Client: Which surface of the target does this minibinder cover?

Consultant: It covers a largely nonpolar patch on the bacterial ribonuclease VapC, formed by neighboring helices and bordered by loops and polar side chains.

Client: Here is the target sequence: MIVLDTNVVAELMRAAPAPAVLAWLQQTSSTGLFTTSVTVAEIRYGIARLPDGRRRQDLHQAANEIFAAFPRQVLPFDLAAATAYADVVAGRERDGNPISGFDGQIAAICRSQAATLATRNTKDFINTGVTLIDPWQDTTDGKP

And here is the 75-residue starting binder: MSNDKYRKEFRKFVENMNPRQALLVILLFMAFLQNGPTDDELEEFLDYLKELKKTLSDKEFDDIVYNELIEELKR

Predicted starting complex, target first:
Amino acid sequence: MIVLDTNVVAELMRAAPAPAVLAWLQQTSSTGLFTTSVTVAEIRYGIARLPDGRRRQDLHQAANEIFAAFPRQVLPFDLAAATAYADVVAGRERDGNPISGFDGQIAAICRSQAATLATRNTKDFINTGVTLIDPWQDTTDGKP
Amino acid sequence: MSNDKYRKEFRKFVENMNPRQALLVILLFMAFLQNGPTDDELEEFLDYLKELKKTLSDKEFDDIVYNELIEELKR
């Protein structure tokens, strides 16, 4: 089970996504790709805040196309995730390295599901108990 | 307007695919649309993908879609 973070989904929505991310997607498991309700909220909020016009409409359509790949694979922030959230956030605070509320929720969802998180910002998720992949780097066995 | 018709047909085409395969096909479709295809080109494109999906293994289909995505992004 691999969960795509907001920055991975946003990359896939770009006109020319990074070749490393596309290669990673080609090589990854076909049955184990998910995203979170938090990522859906962040993407749709970022679009909804734009002025009405061609750009907003085009991005809205792009998001709808990408989310069509996950008709049943959007993980909620449920009770199990809420329980894991307390451990994740309190643990990072004890380490002197607090995690943001949205990142804490994504980490909690992943931890409650024993899922791997695909993100460009692996440093933001260290010591959360979540296994991390960086799609920009992992497709080259350490180097592009 | 005509893009809306093909978006609906395309959505139906990918709805039963696994998420990785659906993402690859979606990305190819989005890249194809960026290059301003005619209605005839859109119809031919969708018919082509449907035929490949019917006749190829998942691995063969995914490899072709990926390679075409890379080529389309170069245009």

Consultant: All the structures and binding outcomes we discuss are computer predictions, not measurements. Each mutant is made from the baseline, the best design so far, and compared with it.

Client: What happens with Ser2Lys and Gln34Gly in the binder?

Consultant: Ser2, in a loop, has no steady target contact, while Gln34 on helix 2 rests against target Ala15 and hydrogen-bonds to its backbone. Predicted affinity falls sharply, and no reliable bound arrangement emerges. Glycine removes the side chain and can loosen a helix, but the contacts do not establish why the loss is so large.

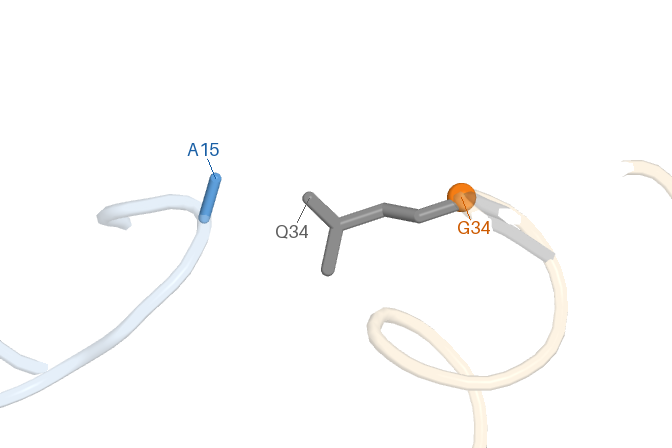
Gln34Gly near target Ala15, overlaid on the baseline pose, with the old side chain gray, the new one orange and target residues blue. The close-ups each come from a single predicted structure, whose polar contacts are dashed; the text goes by what most predictions agree on, which may be fewer bonds.

Client: What about Arg20Ala with Tyr66Ile?

Consultant: Arg20 on helix 2 lies against target Leu25, Thr28, Ser30 and Leu33, and hydrogen-bonds to Gln26 and Thr28. Tyr66 on helix 4 covers target Leu22, Ala23 and Gln26. This mutant scores far below the baseline. Ala20 reaches only target Ser29 and Leu33, Ile66 loses Ala23, and binder Gln34 leaves target Ala15. The lost hydrogen bonds and reduced packing may both contribute.

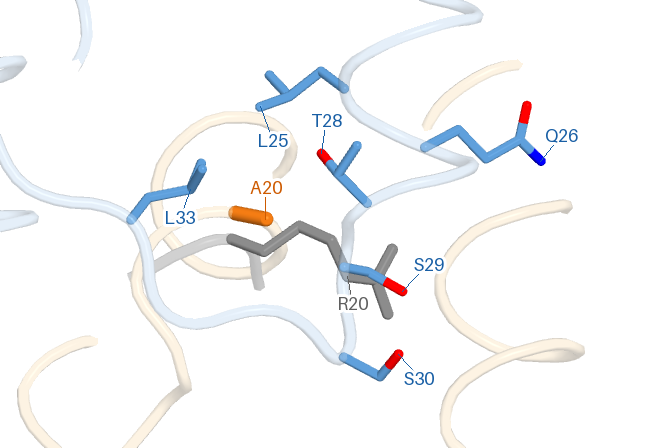
Arg20Ala with target Leu25, Gln26, Thr28, Ser29, Ser30 and Leu33.

Client: And Tyr66Ile paired with Ile70Leu?

Consultant: Tyr66 has the contacts just described, and its helix neighbor Ile70 only grazes target Leu22. The pair is expected to hurt greatly. The binder cannot be placed with confidence; perhaps branched isoleucine is a poor substitute for the broad ring, though neither change is isolated.

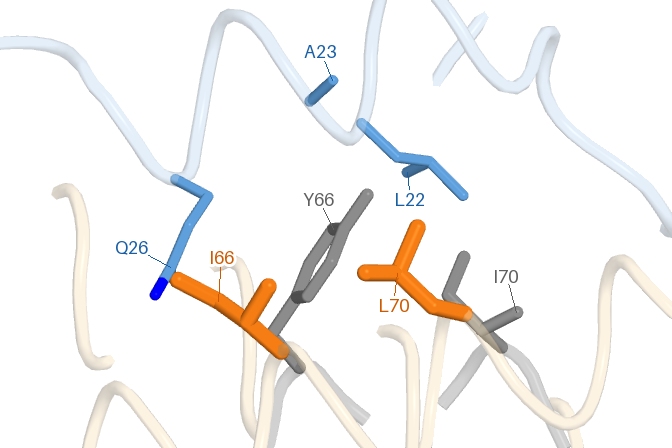
Tyr66Ile and Ile70Leu overlaid on the baseline pose, beside target Leu22, Ala23 and Gln26.

Client: How do Asp4Ser and Leu23Met fare?

Consultant: Asp4 on helix 1 makes no lasting contact. Leu23 on helix 2 sits among target Leu12, Leu25, Ile66, Ala69 and Phe70, at the heart of the patch. The mutant is a poorer predicted binder. Met23 touches the same residues, so the contacts do not explain it; methionine's flexibility may cost more to immobilize.

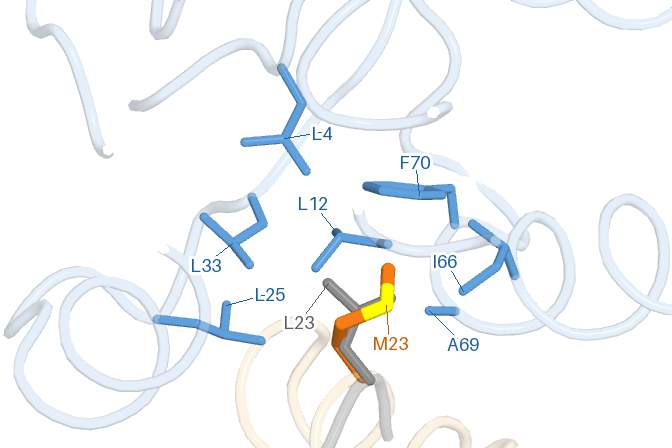
Leu23Met among target Leu12, Leu25, Ile66, Ala69 and Phe70.

Client: What do Arg11Leu and Ile70Ser do?

Consultant: Arg11 on helix 1 forms a salt bridge with target Glu65 and leans on Ala68, while Ile70 brushes target Leu22. These changes are predicted to destabilize the complex severely, leaving no dependable pose. Leucine cannot pair with a charge, and serine may weaken the binder's own helical packing, but their shares are unclear.

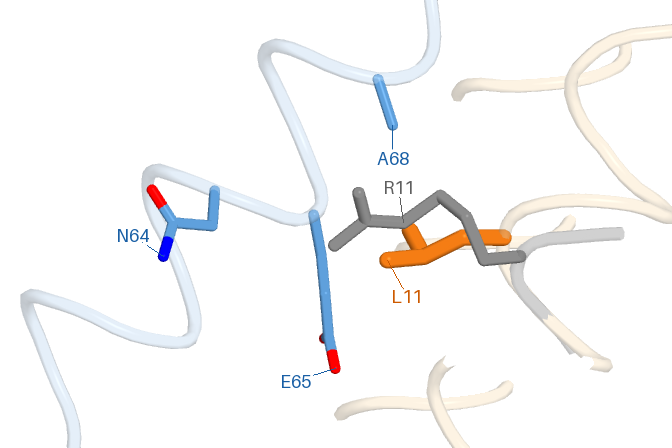
Arg11Leu near target Asn64, Glu65 and Ala68.

Client: Suppose the changes are Phe10Lys and Arg11His.

Consultant: Phe10, also on helix 1, only skims target Glu65, the partner of Arg11. Predicted affinity is about unchanged, so the baseline stays. His11 hardly reaches target Glu65 or Ala68, but Lys10 now makes a salt bridge to Glu65. One positive charge may be standing in for the other.

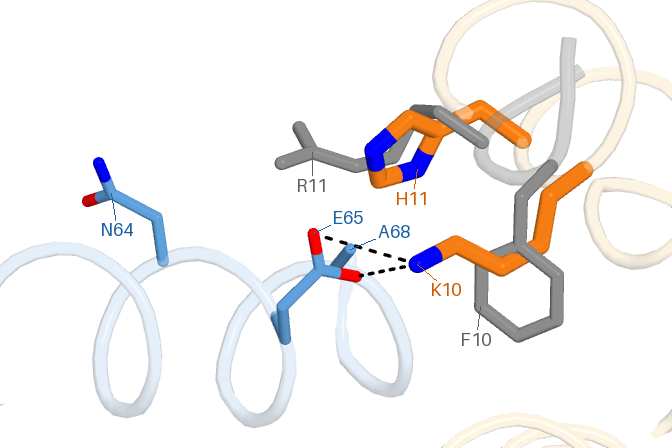
Phe10Lys and Arg11His with target Asn64, Glu65 and Ala68.

Client: What of Leu23Phe with Leu27Asp?

Consultant: Leu23 occupies the nonpolar center, and Leu27, a helical turn away, also touches target Leu12. Predicted affinity drops steeply, with no trustworthy placement of the binder. A rigid ring may crowd the center, and burying aspartate against leucine would probably be costly.

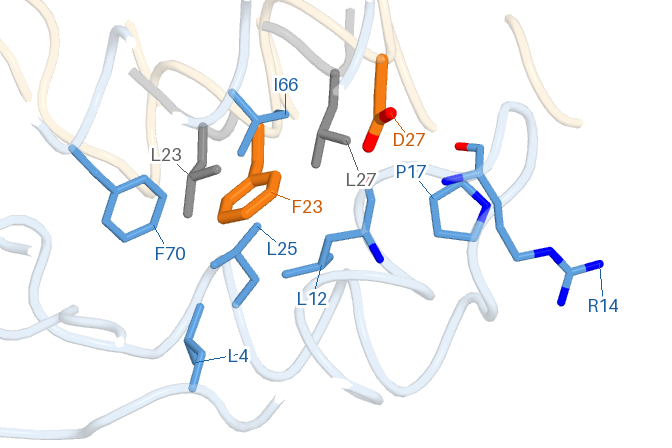
Leu23Phe and Leu27Asp near target Leu12, Arg14, Leu25, Ile66 and Phe70.

Client: And Arg20Asn with Leu23Tyr?

Consultant: Arg20 bonds to the backbone of target Gln26 and Thr28, next to the patch holding Leu23. This is a far poorer predicted binder, and its pose is uncertain. Asparagine may be too short to reach that backbone, while tyrosine brings bulk and a hydroxyl into nonpolar surroundings.

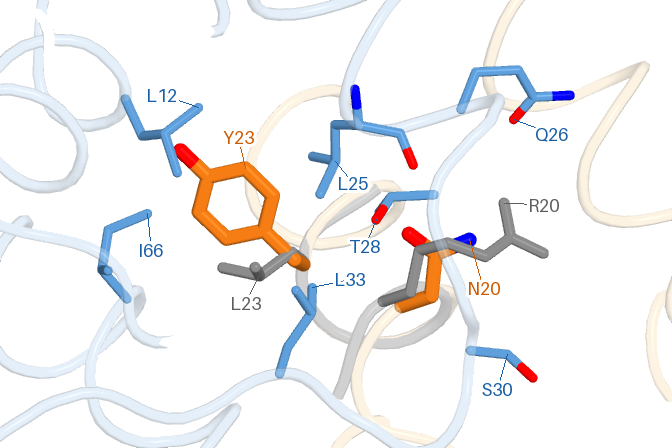
Arg20Asn and Leu23Tyr overlaid on the baseline pose, with target Leu12, Leu25, Gln26, Thr28 and Ile66.

Client: How about Asp4Pro and Leu23Phe?

Consultant: Of the old residues, only Leu23 steadily touches the target, including Ile66 and Phe70. The mutant scores far below the baseline and has no convincing bound position. Another poor result with a ring at 23 suggests crowding, although proline could also disturb helix 1.

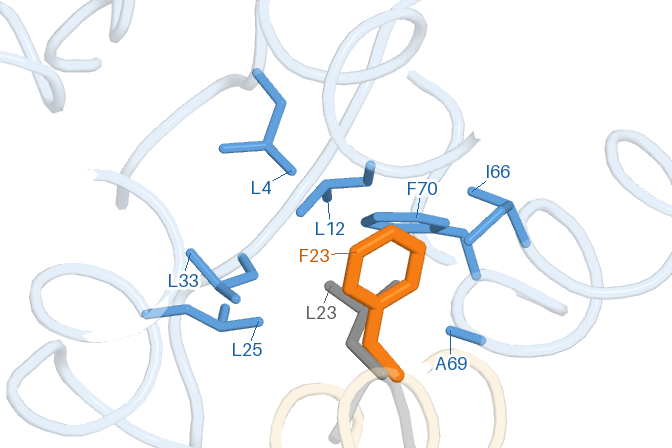
Leu23Phe overlaid on the baseline pose, among target Leu12, Leu25, Ile66 and Phe70.

Client: What follows from Leu23Arg and Gln34Leu?

Consultant: These replace the central leucine and the glutamine bonded to target Ala15. Together they are expected to hurt badly. No new contacts can be assigned reliably, but placing arginine's charge among hydrophobic side chains is a plausible cause. Leucine at 34 also cannot make a side-chain hydrogen bond.

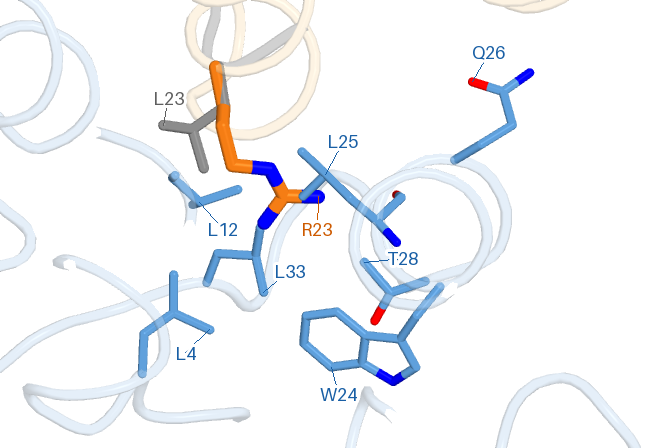
Leu23Arg overlaid on the baseline pose, near target Leu4, Leu12, Trp24, Leu25 and Leu33.

Client: What about Arg20Lys with Asp62Asn?

Consultant: Arg20 stretches from target Leu25 to the loop bearing Ser30 and Leu33, and Asp62 on helix 4 just grazes target Gln26. Predicted affinity rises, and this mutant becomes the baseline. Lys20 keeps the backbone hydrogen bonds to target Gln26 and Thr28 and lies along Leu25 and Gln26. Binder Pro19 gains target Leu33, while Asn62 remains marginal. Lysine's compact charged tip may suit the carbonyls at this helix end, though removing the charge at 62 could also matter.

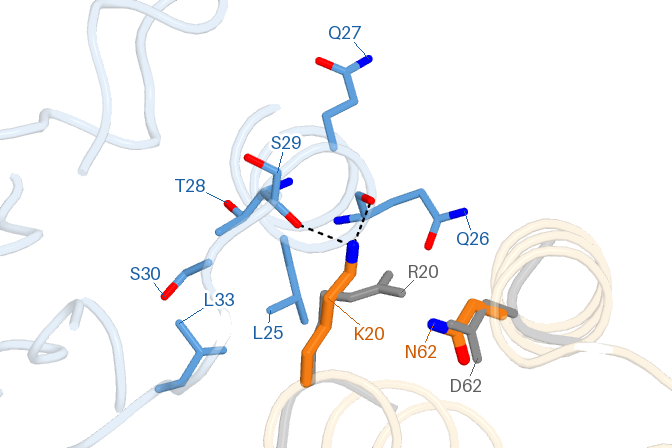
Arg20Lys and Asp62Asn with target Leu25, Gln26, Thr28, Ser30 and Leu33.

Client: From there, how do Pro19Leu and Met30Tyr fare?

Consultant: Pro19 starts helix 2 against target Leu33 and Gln73; farther along, Met30 meets target Ala62, Glu65 and Ile66. The pair is predicted to destabilize the complex greatly. Leu19 adds target Phe34 and Phe70, and Tyr30 hydrogen-bonds to Glu65. However, binder Arg11 loses its salt bridge, and binder Ala22 and Leu23 lose target Ala69. The larger residues may shift the helix, gaining contacts at the center's expense.

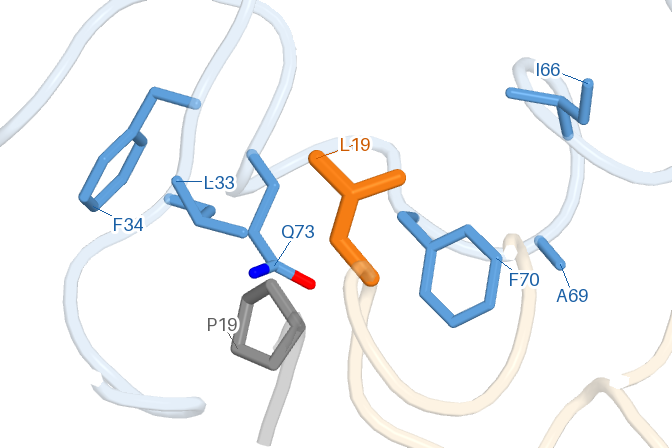
Pro19Leu beside target Leu33, Phe34, Phe70 and Gln73.

Client: And Gln34Gly with Asp63Asn?

Consultant: Gln34 bonds to target Ala15, and Asp63 on helix 4 to target Gln26. The mutant scores about level with the baseline and is not kept. Asn63 retains the hydrogen bond, suggesting that it needs no charge. Gly34 loses steady contact, so the Ala15 interaction looks dispensable here, and its loss alone is unlikely to explain the earlier result with Ser2Lys.

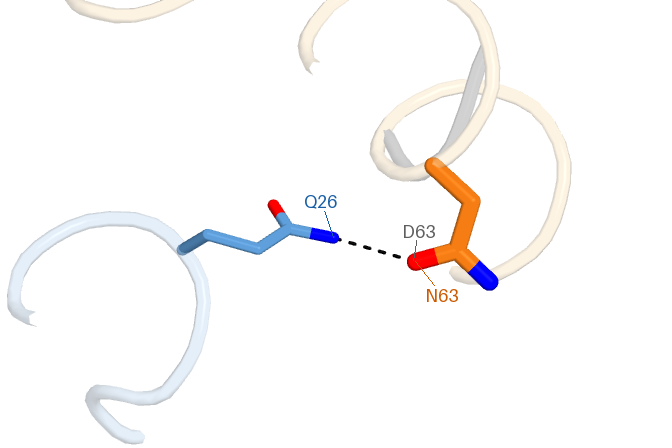
Asp63Asn beside target Gln26.

Client: What do Asp63Arg and Leu73Tyr do?

Consultant: Asp63 holds that bond to target Gln26, while Leu73, late in helix 4, lightly touches target Ala15, Ala16, Pro17 and Leu22. Predicted affinity falls. Tyr73 settles against Ala16, Pro17 and Leu22, but Arg63 scarcely reaches Gln26. The missing hydrogen bond may outweigh the added packing.

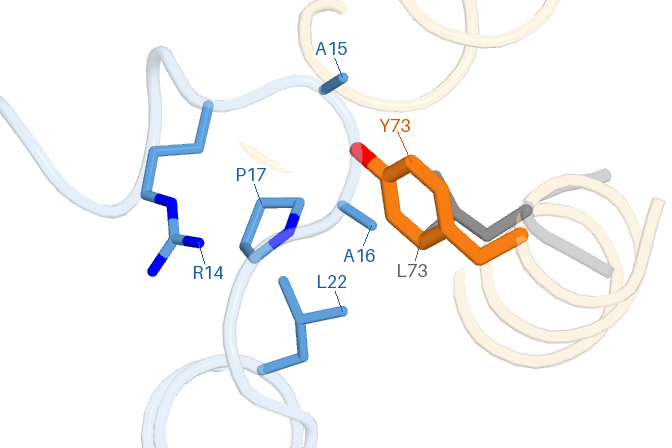
Leu73Tyr with target Ala15, Ala16, Pro17 and Leu22.

Client: Suppose we take Phe29Leu and Gln34His.

Consultant: Phe29 on helix 2 brushes target Glu65, and Gln34 bonds to target Ala15. Predicted binding is essentially the same, and the baseline stands. Leu29 has no stable contact and His34 only skims Ala15, which fits both positions being peripheral.

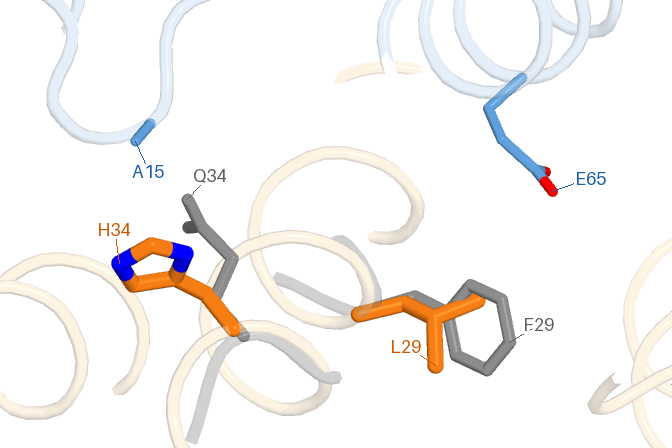
Phe29Leu and Gln34His with target Ala15 and Glu65.

Client: What happens with Lys20Arg and Tyr66Phe?

Consultant: Lys20 lies on target Leu25 and bonds to the backbone of Gln26 and Thr28; Tyr66 covers target Leu22, Ala23 and Gln26. The result is a much poorer predicted binder. Arg20 lacks the Thr28 hydrogen bond, and binder Pro19 loses target Leu33, while Phe66 keeps tyrosine's partners. That fits a preference for lysine, but the missing hydroxyl may matter in ways the contacts do not show.

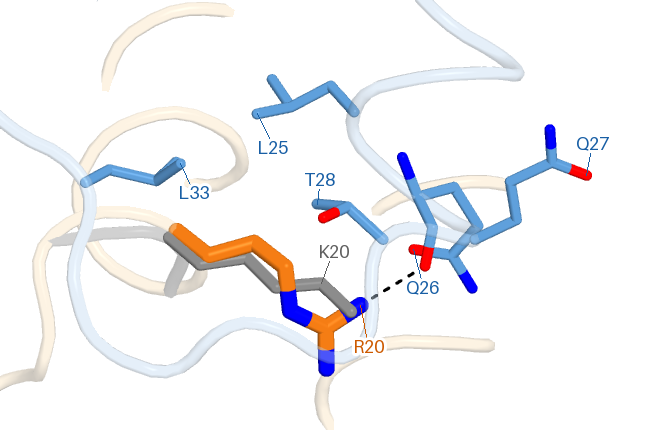
Lys20Arg near target Leu25, Gln26, Thr28 and Leu33.

Client: How about Met30Arg with Glu43Asp?

Consultant: Met30 rests on target Ala62, Glu65 and Ile66, whereas Glu43 on helix 3 has no steady contact. This mutant scores above the baseline and replaces it. Arg30 hydrogen-bonds to the backbone of target Leu12, Met13 and Arg14, lies against Met13 and Glu65, and forms a salt bridge with Glu65. Binder Arg11 gives up its own bridge, and binder Ile26 loses target Ile66. Since Asp43 stays out of contact, arginine's polar network is the likelier cause, although the changes are not separated.

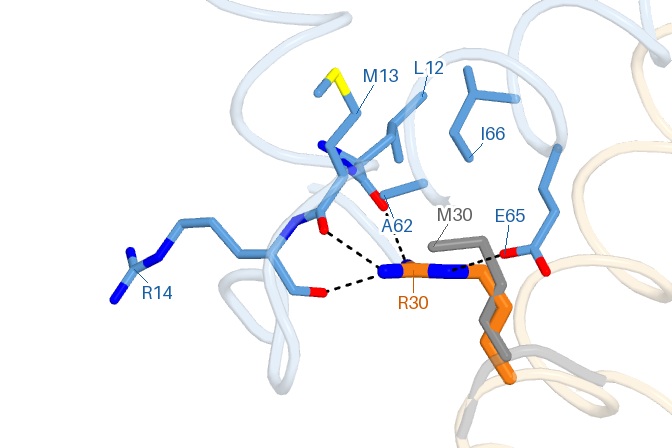
Met30Arg among target Leu12, Met13, Arg14, Ala62, Glu65 and Ile66.

Client: And Ala22Val with Leu23Met?

Consultant: Ala22 on helix 2 touches target Ala69, beside Leu23 in the central patch. The changes are expected to hurt and are not kept. Both new residues retain the old partners, but binder Pro19 loses target Phe70 and binder Lys20 loses target Leu25. The altered shapes may nudge the start of the helix away.

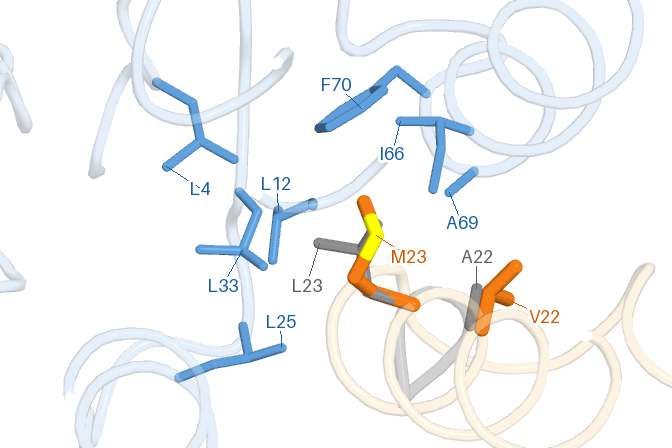
Ala22Val and Leu23Met with target Leu12, Leu25, Ile66, Ala69 and Phe70.

Client: Which design is best overall?

Consultant: The one carrying Arg20Lys, Met30Arg, Glu43Asp and Asp62Asn. It is a better predicted binder than the start, with a confidently modelled interface.

Its sequence is: MSNDKYRKEFRKFVENMNPKQALLVILLFRAFLQNGPTDDELDEFLDYLKELKKTLSDKEFNDIVYNELIEELKR

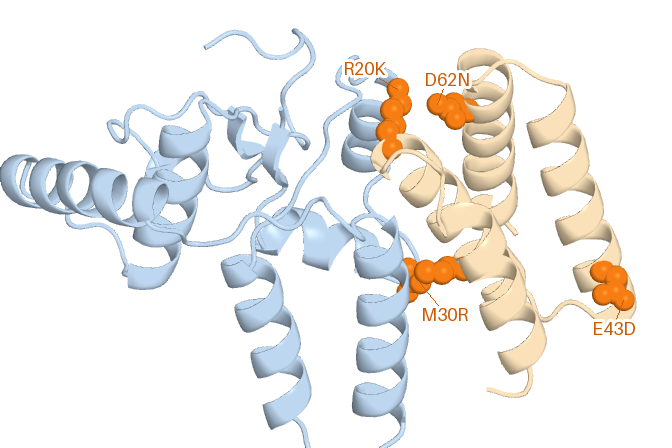
The whole final complex, with the target pale blue, the binder pale orange and side chains that differ from the start as orange spheres.

Client: So what does this target want from a binder?

Consultant: The predictions favor a nonpolar face on helix 2, with Leu23 seated among target Leu12, Leu25, Ile66, Ala69 and Phe70, and binder Pro19, Ala22, Leu24, Ile26 and Leu27 around it. Long, positive side chains flank that face: lysine at 20 for the backbone of target Gln26 and Thr28, and arginine at 30 for the backbone of target Leu12 through Arg14. Binder Arg30 and Arg7 both pair with target Glu65. On helix 4, the predictions favor tyrosine at 66 over target Leu22 and Ala23, and a short hydrogen-bonding residue at 63 for target Gln26.

Binder positions 29 and 34 appear more tolerant. Because the changes come in pairs, individual blame is tentative, but the predictions argue against rings, charge or methionine at 23, an acid at 27, short side chains at 20, replacing Tyr66, and enlarging 19 and 30 together.